Substitutions in a nanobody designed against endoribonuclease YbeY

Target, YbeY from Actinomycetes: MSIDVANESGREVDENALVDLAGFVLGRLRIHPLAELSLLLVDEAAMTELHERWMDEPGPTDVLSFPMDELRPAPDEADEPQQGLLGDVVLCPQVAARQAHKAGHSPEQELELLCTHGILHLLGYDHAEPEEHTEMFGLQDELLREWRAGRGVATGSAGAGPGESGGETTP

Starting nanobody, numbered sequentially: EVQLVESGGGVVQPGGSLRLSCVASRIDIKGRRMAWYRQTPGNQRDWLATILRSGVTIYADSVKGRFTVSRDNAKNTVYLQMNSLRPEDTALYYCRDPRNNYWGQGTLVTVSS

This is the structural model for those sequences.
Amino acid sequence: MSIDVANESGREVDENALVDLAGFVLGRLRIHPLAELSLLLVDEAAMTELHERWMDEPGPTDVLSFPMDELRPAPDEADEPQQGLLGDVVLCPQVAARQAHKAGHSPEQELELLCTHGILHLLGYDHAEPEEHTEMFGLQDELLREWRAGRGVATGSAGAGPGESGGETTP
Amino acid sequence: EVQLVESGGGVVQPGGSLRLSCVASRIDIKGRRMAWYRQTPGNQRDWLATILRSGVTIYADSVKGRFTVSRDNAKNTVYLQMNSLRPEDTALYYCRDPRNNYWGQGTLVTVSS
């Protein structure tokens, strides 16, 4: 996977975790392994300017997606999907932290959610209609649950990792 | 093997303008996220602007409205147009390909009153 990340937000973020999540999402959805994606984390001022310029709405937002090519999963393994440019996902950790506080979970968990959400938008998922809403958020939850379960095994096996029980009740 | 060459720096009066160029070799900048930074002696590099893969531009608050990033795919070049320059804009300016962590050599901008 050709995924890059930059953190220009001024906040500490586990960038490697977000790249790993993005790679998992694209792989799980059978997107071409050389498809290109950028993750950019910006501060609230930069997100506000971007949001106002692109959406003509005041204030910051949590995530914006800027699609390029319409990349789709290969219909079967015999077909070769084209390499291409998925586009960009821009995240604001400051907004994510406030949303995480309100929701009662960690800023990291909120960024994971927003990153997954932004990637699904690049892939053409939407939630404007009720059926699209159910499909998109259902897939989002499934991907996050699967990725987090795999990370718990991979990262927390020595008893020092965050993969201890507590908040995670699935698998 | 990837090289980024910045140019266009120089000495300018406050209120003046400069256009910096970043010419890339051995990579195609089309569809790449590219960024500009600057550094003063003894300080960390400050992010200024990014041009995303999509062509969308994003700016740090300190340069918003004064600086514009763009690219010319035919010339494999990224530009930074700097207007309304101030003495605090004096710095060594770098472009970057963050995907491959390549830094340019830098170009010096001096704004003197």
């Amino acid at each position: 996977m050709s995924i890059d990340v930059a953190n220009e937000s001024g906040r500490e973020v586990d960038e490697n975790a977000l790249v790993d999540l993005a790679g998992f999402v694209l792989g799980r959805l059978r997107i071409h392994p050389l498809a290109e994606l950028s993750l950019l984390l910006v501060d609230e001022a930069a997100m506000t300017e971007l949001h106002e310029r692109w959406m003509d709405e005041p204030g910051p937002t949590d995530v914006l997606s800027f699609p390029m090519d319409e990349l789709r999963p290969a219909p079967d393994e015999a077909d070769e999907p084209q390499q291409g440019l998925l586009g960009d996902v821009v995240l604001c950790p400051q907004v994510a932290a406030r949303q995480a506080h309100k929701a009662g979970h960690s800023p990291e968990q909120e960024l994971e959610l927003l990153c997954t959400h932004g990637i699904l938008h690049l892939l053409g998922y939407d939630h404007a209609e009720p059926e699209e809403h159910t499909e998109m958020f259902g897939l989002q939850d499934e991907l996050l649950r699967e990725w987090r379960a795999g990370r718990g095994v991979a990262t927390g096996s020595a008893g020092a990792g965050p993969g201890e029980s507590g908040g995670e009740t699935t698998p | 093997e990837v090289q980024l060459v910045e140019s266009g720096g120089g000495v300018v009066q406050p209120g003046g303008s400069l256009r910096l160029s970043c010419v890339a070799s051995r990579i195609d900048i089309k569809g790449r996220r590219m960024a500009w930074y600057r550094q003063t002696p003894g300080n960390q590099r400050d992010w200024l602007a990014t041009i995303l893969r999509s062509g969308v531009t994003i700016y740090a608050d300190s340069v918003k409205g004064r600086f514009t990033v763009s690219r010319d795919n035919a010339k494999n070049t990224v530009y930074l147009q700097m207007n309304s320059l101030r003495p605090e804009d004096t710095a060594l300016y770098y472009c970057r390909d963050p995907r491959n962590n390549y830094w340019g050599q830098g170009t010096l901008v001096t704004v003197s009153s």

All structures and outcomes here were computed, and none was measured.

Mutant 1. All told, G to W at position 31, in CDR1, was predicted to bind more weakly than the starting design. Glycine had only grazed target E36, M68 and L85, whereas tryptophan packed against the last two. However, binder R53 and R99 lost hydrogen bonds to target S38 and S2, respectively, suggesting that the ring disturbed its neighbours.

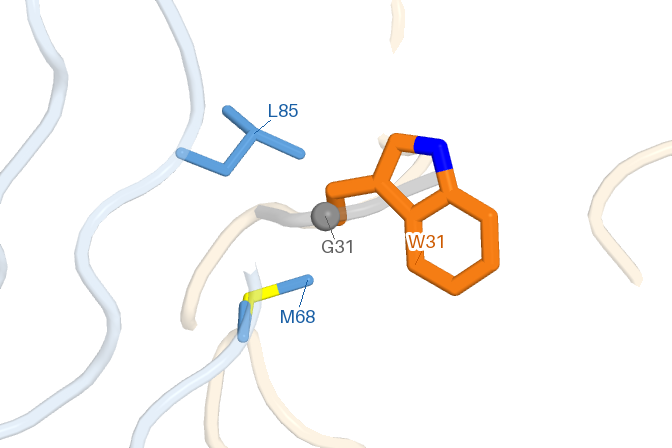
G to W at position 31 near target M68 and L85, with the old side chain gray, the new one orange and target residues blue. Dashes in these pictures mark polar contacts in a single prediction; the text counts only contacts that most of the models share.

Mutant 2. Swapped into the incumbent, L to I at position 52 and R to N at position 53 left predicted binding about the same. In CDR2, residue 52 traded target L40 for F66. Asparagine gave up arginine's salt bridges to target D4 and E36 but kept the backbone hydrogen bond to D88, hinting that the charge was dispensable.

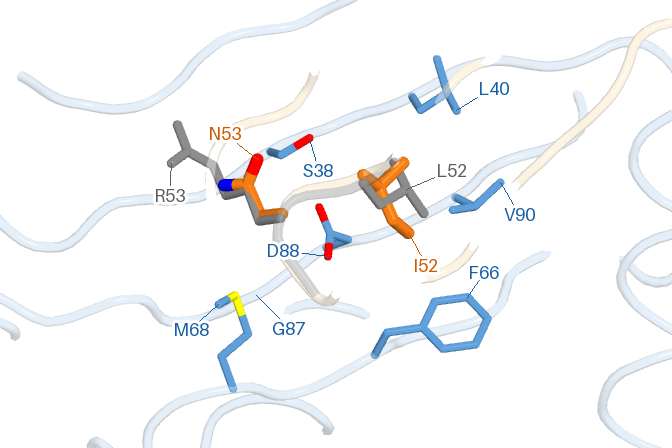
L to I at position 52 and R to N at position 53, with target S38, L40, F66 and D88.

Mutant 3. With G to I at position 31, predicted binding suffered badly. Isoleucine reached target L85, but binder T50 and L52 both came away from target L40. A branched residue in place of flexible glycine may have shifted the loops in this background.

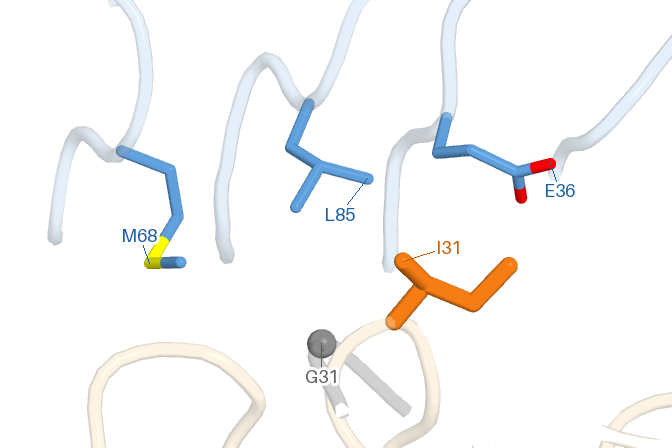
G to I at position 31, with target E36, M68 and L85.

Mutant 4. S to K at position 54, in CDR2, was probably indistinguishable from the incumbent in predicted binding. Serine's hydrogen bonds to target D88 disappeared, while lysine bonded to the backbone of P67 and still lay against M68. The exchange appeared to be even.

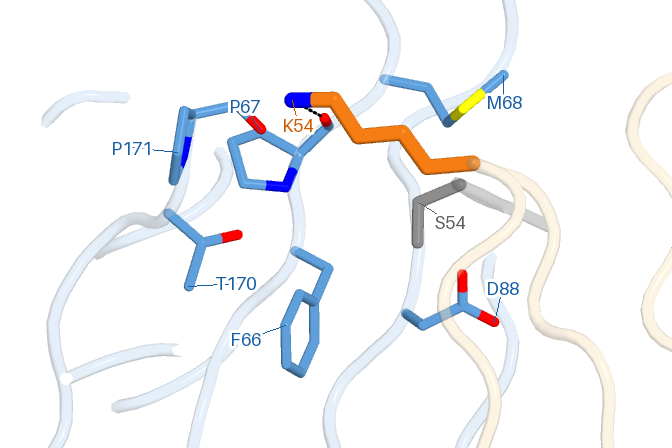
S to K at position 54, with target P67, M68 and D88.

Mutant 5. The variant combining L to F at position 52 and V to L at position 56 was predicted to bind far worse. Leucine had rested on target L40 and D88, and valine on W54 and F66. The mutant could not be placed reliably, so its contacts offered no explanation. Crowding was plausible, but neither substitution could be blamed alone.

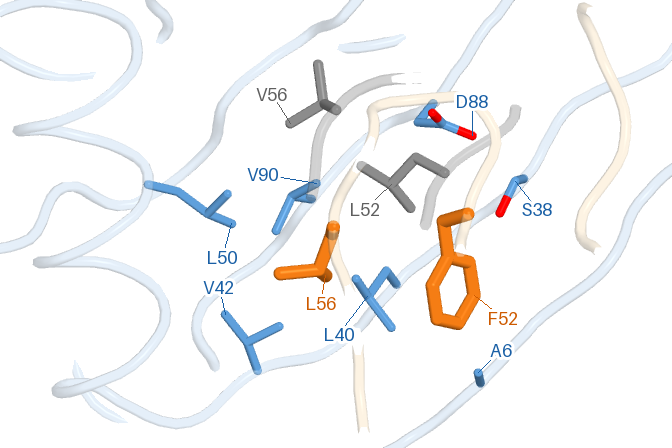
L to F at position 52 and V to L at position 56, with target L40, L50, D88 and V90.

Mutant 6. Applied to this binder, P to Q at position 98 was predicted to be beneficial, and the mutant became the incumbent. This CDR3 proline had made no lasting contact. Glutamine packed against target A6 and hydrogen-bonded to E8. Its flexible amide apparently put an idle position to work, outweighing contacts lost in CDR2.

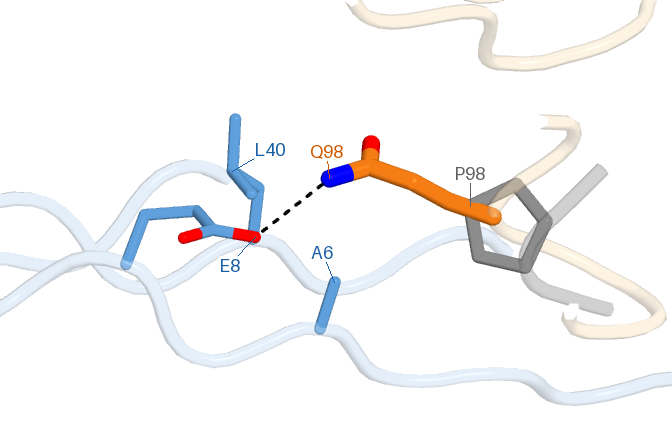
P to Q at position 98, with target A6, E8 and L40.

Mutant 7. Overall, R to E at position 33, in CDR1, weakened predicted binding. Glutamate kept the hydrogen bond to target S38 but lost arginine's salt bridge to D4 and its packing against L40. Binder Q98 also let go of target A6 and E8. Placing a negative charge near the acidic D4 was a likely cause.

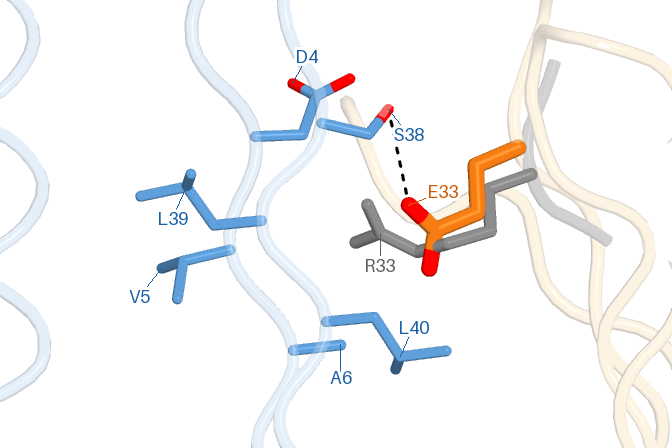
R to E at position 33, with target D4, A6, S38 and L40.

Mutant 8. Introduced together in CDR2, T to N at position 57 and I to W at position 58 severely impaired predicted binding. Asparagine preserved threonine's hydrogen bonds to target R53 and added one to W54. Tryptophan kept target L50, left V90 and spread across L40, A46 and E49. Meanwhile, binder framework residues Y37 and W47 lost target E8. The ring may have wedged the framework away, although the substitutions were not tested separately.

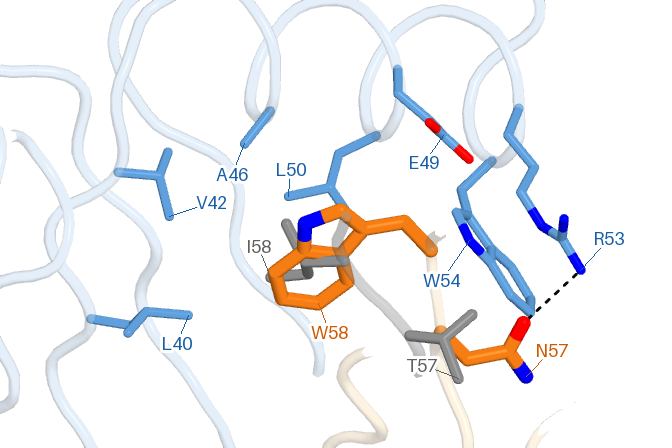
T to N at position 57 and I to W at position 58, with target L40, L50, R53 and W54.

Mutant 9. With R to L at position 53, predicted binding improved, giving a new incumbent. Arginine had paired with target E36 and touched S38. Leucine surrendered the salt bridge but packed against S38 and D88 and made a backbone hydrogen bond to D88, while binder L52 regained target L40. A compact nonpolar side chain seemed to seat the loop better on these strands.

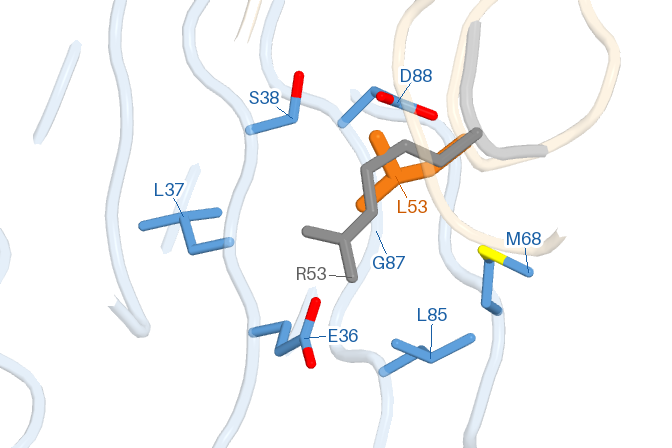
R to L at position 53, with target E36, S38 and D88.

Mutant 10. R to K at position 99, in CDR3, was predicted to be roughly level with the incumbent. Lysine reproduced arginine's packing against target D4 and its salt bridge to E36, so either positive side chain appeared adequate.

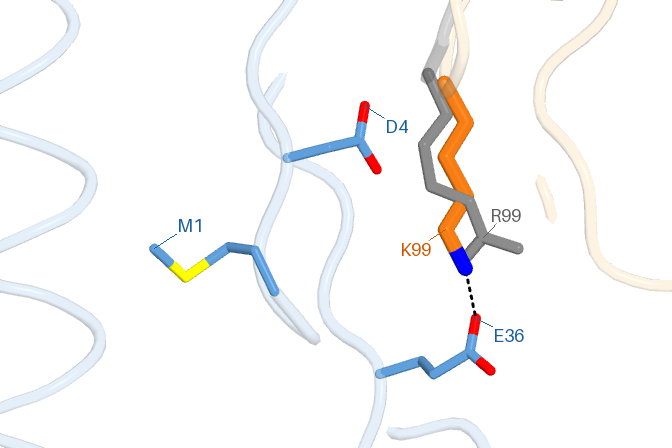
R to K at position 99, with target D4 and E36.

Mutant 11. The variant carrying R to T at position 33 and I to V at position 58 was predicted to bind better, and both were carried forward. Threonine kept the hydrogen bond to target S38 while dropping the D4 salt bridge and L40 contact. Valine stayed on target L50, exchanging V42 and V90 for L40. Binder Q98 moved its hydrogen bond from target E8 to D4, and binder L53 reached target E36 and L37. Smaller side chains may have allowed a closer fit, but neither could be credited alone.

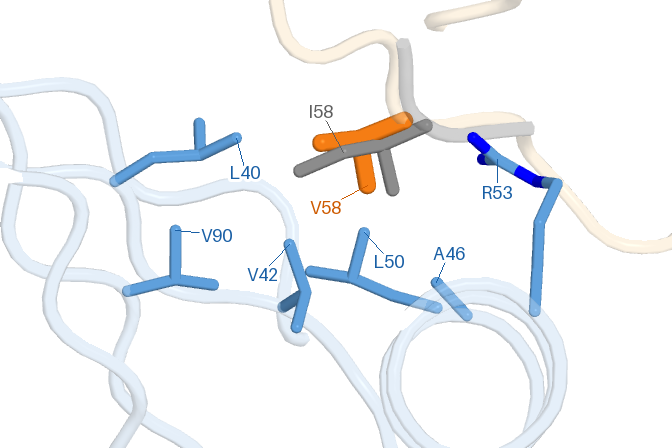
I to V at position 58, with target L40, V42, L50 and V90.

Mutant 12. L to I at position 53 was predicted to be neutral. Isoleucine retained the packing along target E36, L37, S38 and D88, and the backbone bond to D88, while trading G87 for L85. The site seemed to accept either aliphatic shape.

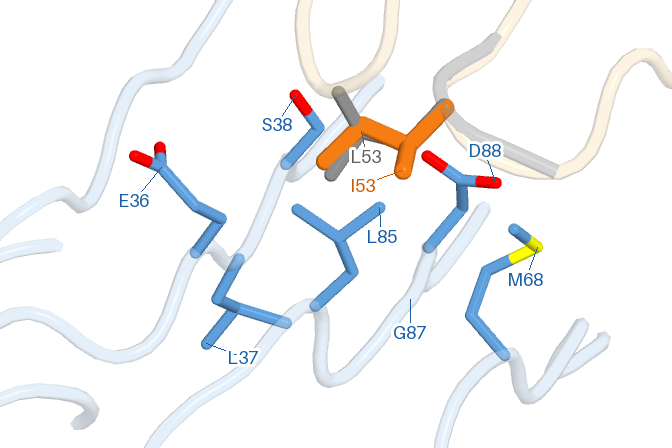
L to I at position 53, with target E36, L37, S38, L85 and D88.

Mutant 13. On balance, Y to H at position 59, in CDR2, was predicted to bind no differently. Both rings merely brushed target A46 and E49, consistent with a peripheral position. Binder R96 lost a salt bridge to target E8, and binder W47 left target A46, without evident cost.

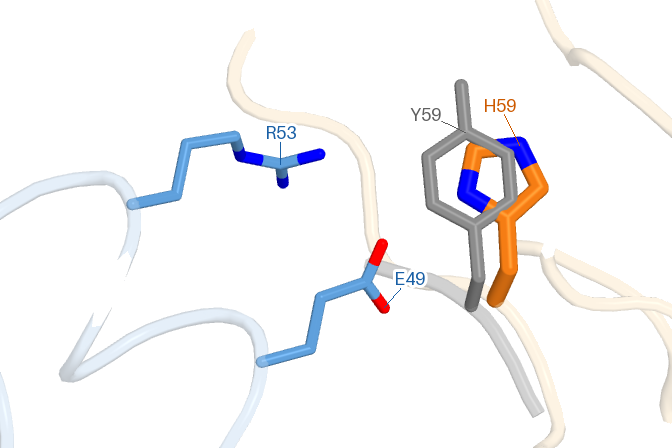
Y to H at position 59, with target E49 and R53.

Mutant 14. Added to the incumbent, G to L at position 31 and Y to W at position 59 scarcely altered predicted binding. Leucine packed against target L85, which glycine had only skimmed, and tryptophan remained as marginal as tyrosine. Bulk at position 31 was therefore not always harmful, although the contacts did not reveal whether side-chain shape, the partner substitution or the newer background made the difference.

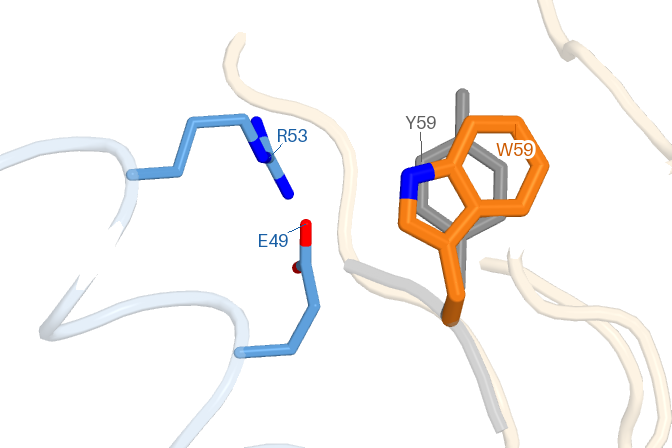
Y to W at position 59, with target E49 and R53.

Mutant 15. With T to S at position 50, in CDR2, predicted binding was essentially unaffected. Removing the methyl group reduced packing against target L40 to a faint touch, perhaps tolerated because binder L52 and V58 still covered that residue.

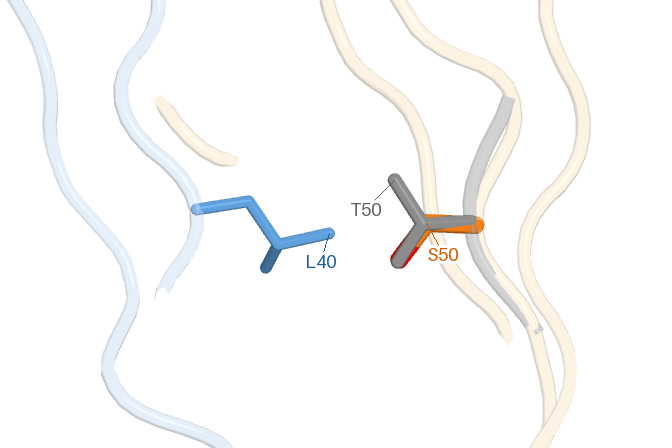
T to S at position 50, with target L40.

Mutant 16. R to K at position 99, now on the later incumbent, was again probably equivalent in predicted binding. Arginine here formed salt bridges to both target D4 and E36. Lysine kept the E36 bridge and still packed against D4, which apparently sufficed.

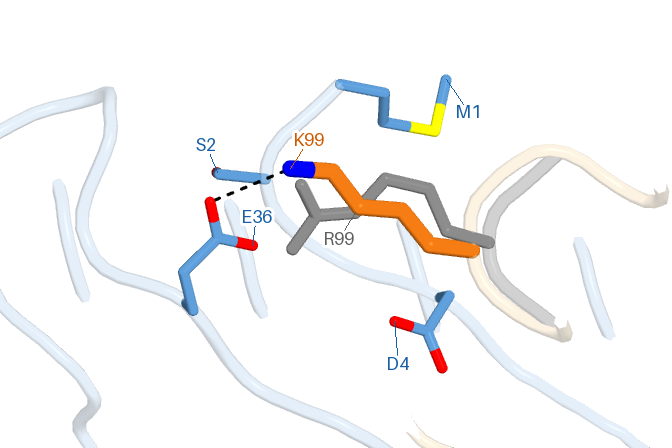
R to K at position 99, with target S2, D4 and E36.

The best design was mutant 11, with a confidently modelled interface and far better predicted binding than the start. It carried R to T at position 33, R to L at position 53, I to V at position 58 and P to Q at position 98.

Final sequence: EVQLVESGGGVVQPGGSLRLSCVASRIDIKGRTMAWYRQTPGNQRDWLATILLSGVTVYADSVKGRFTVSRDNAKNTVYLQMNSLRPEDTALYYCRDQRNNYWGQGTLVTVSS

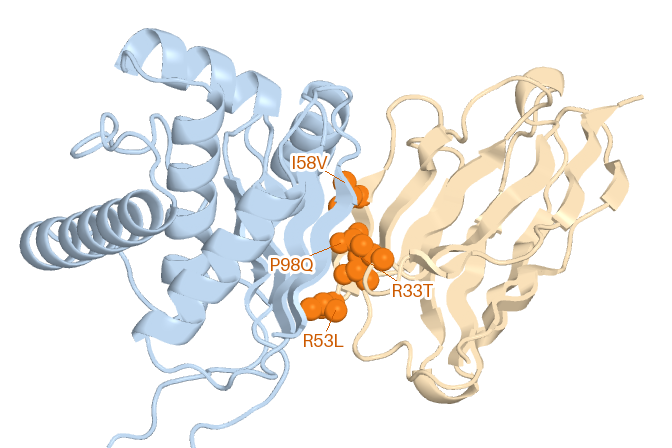
The final complex, with the target pale blue, the binder pale orange and side chains differing from the start as orange spheres.

The predictions favored compact CDR2 side chains against this target: leucine or isoleucine at binder position 53, over target E36 to S38 and D88, with binder L52, V56 and V58 covering target L40, L50, W54 and F66. Around that core, they favored binder Q98 along target D4 to A6, a small hydrogen-bonding residue at position 33 facing target S38, and arginine or lysine at position 99 beside target D4 and E36. Binder Y37 and W47 on target E8, and binder T57 on target R53, persisted from the start and looked worth preserving. Positions 50, 54 and 59 tolerated the changes tried.

The predictions disfavored glutamate at position 33, tryptophan or isoleucine at position 31, and the paired substitutions that enlarged positions 52 and 56 or 57 and 58. Across the series, close fit appeared to matter more than added bulk or keeping every salt bridge.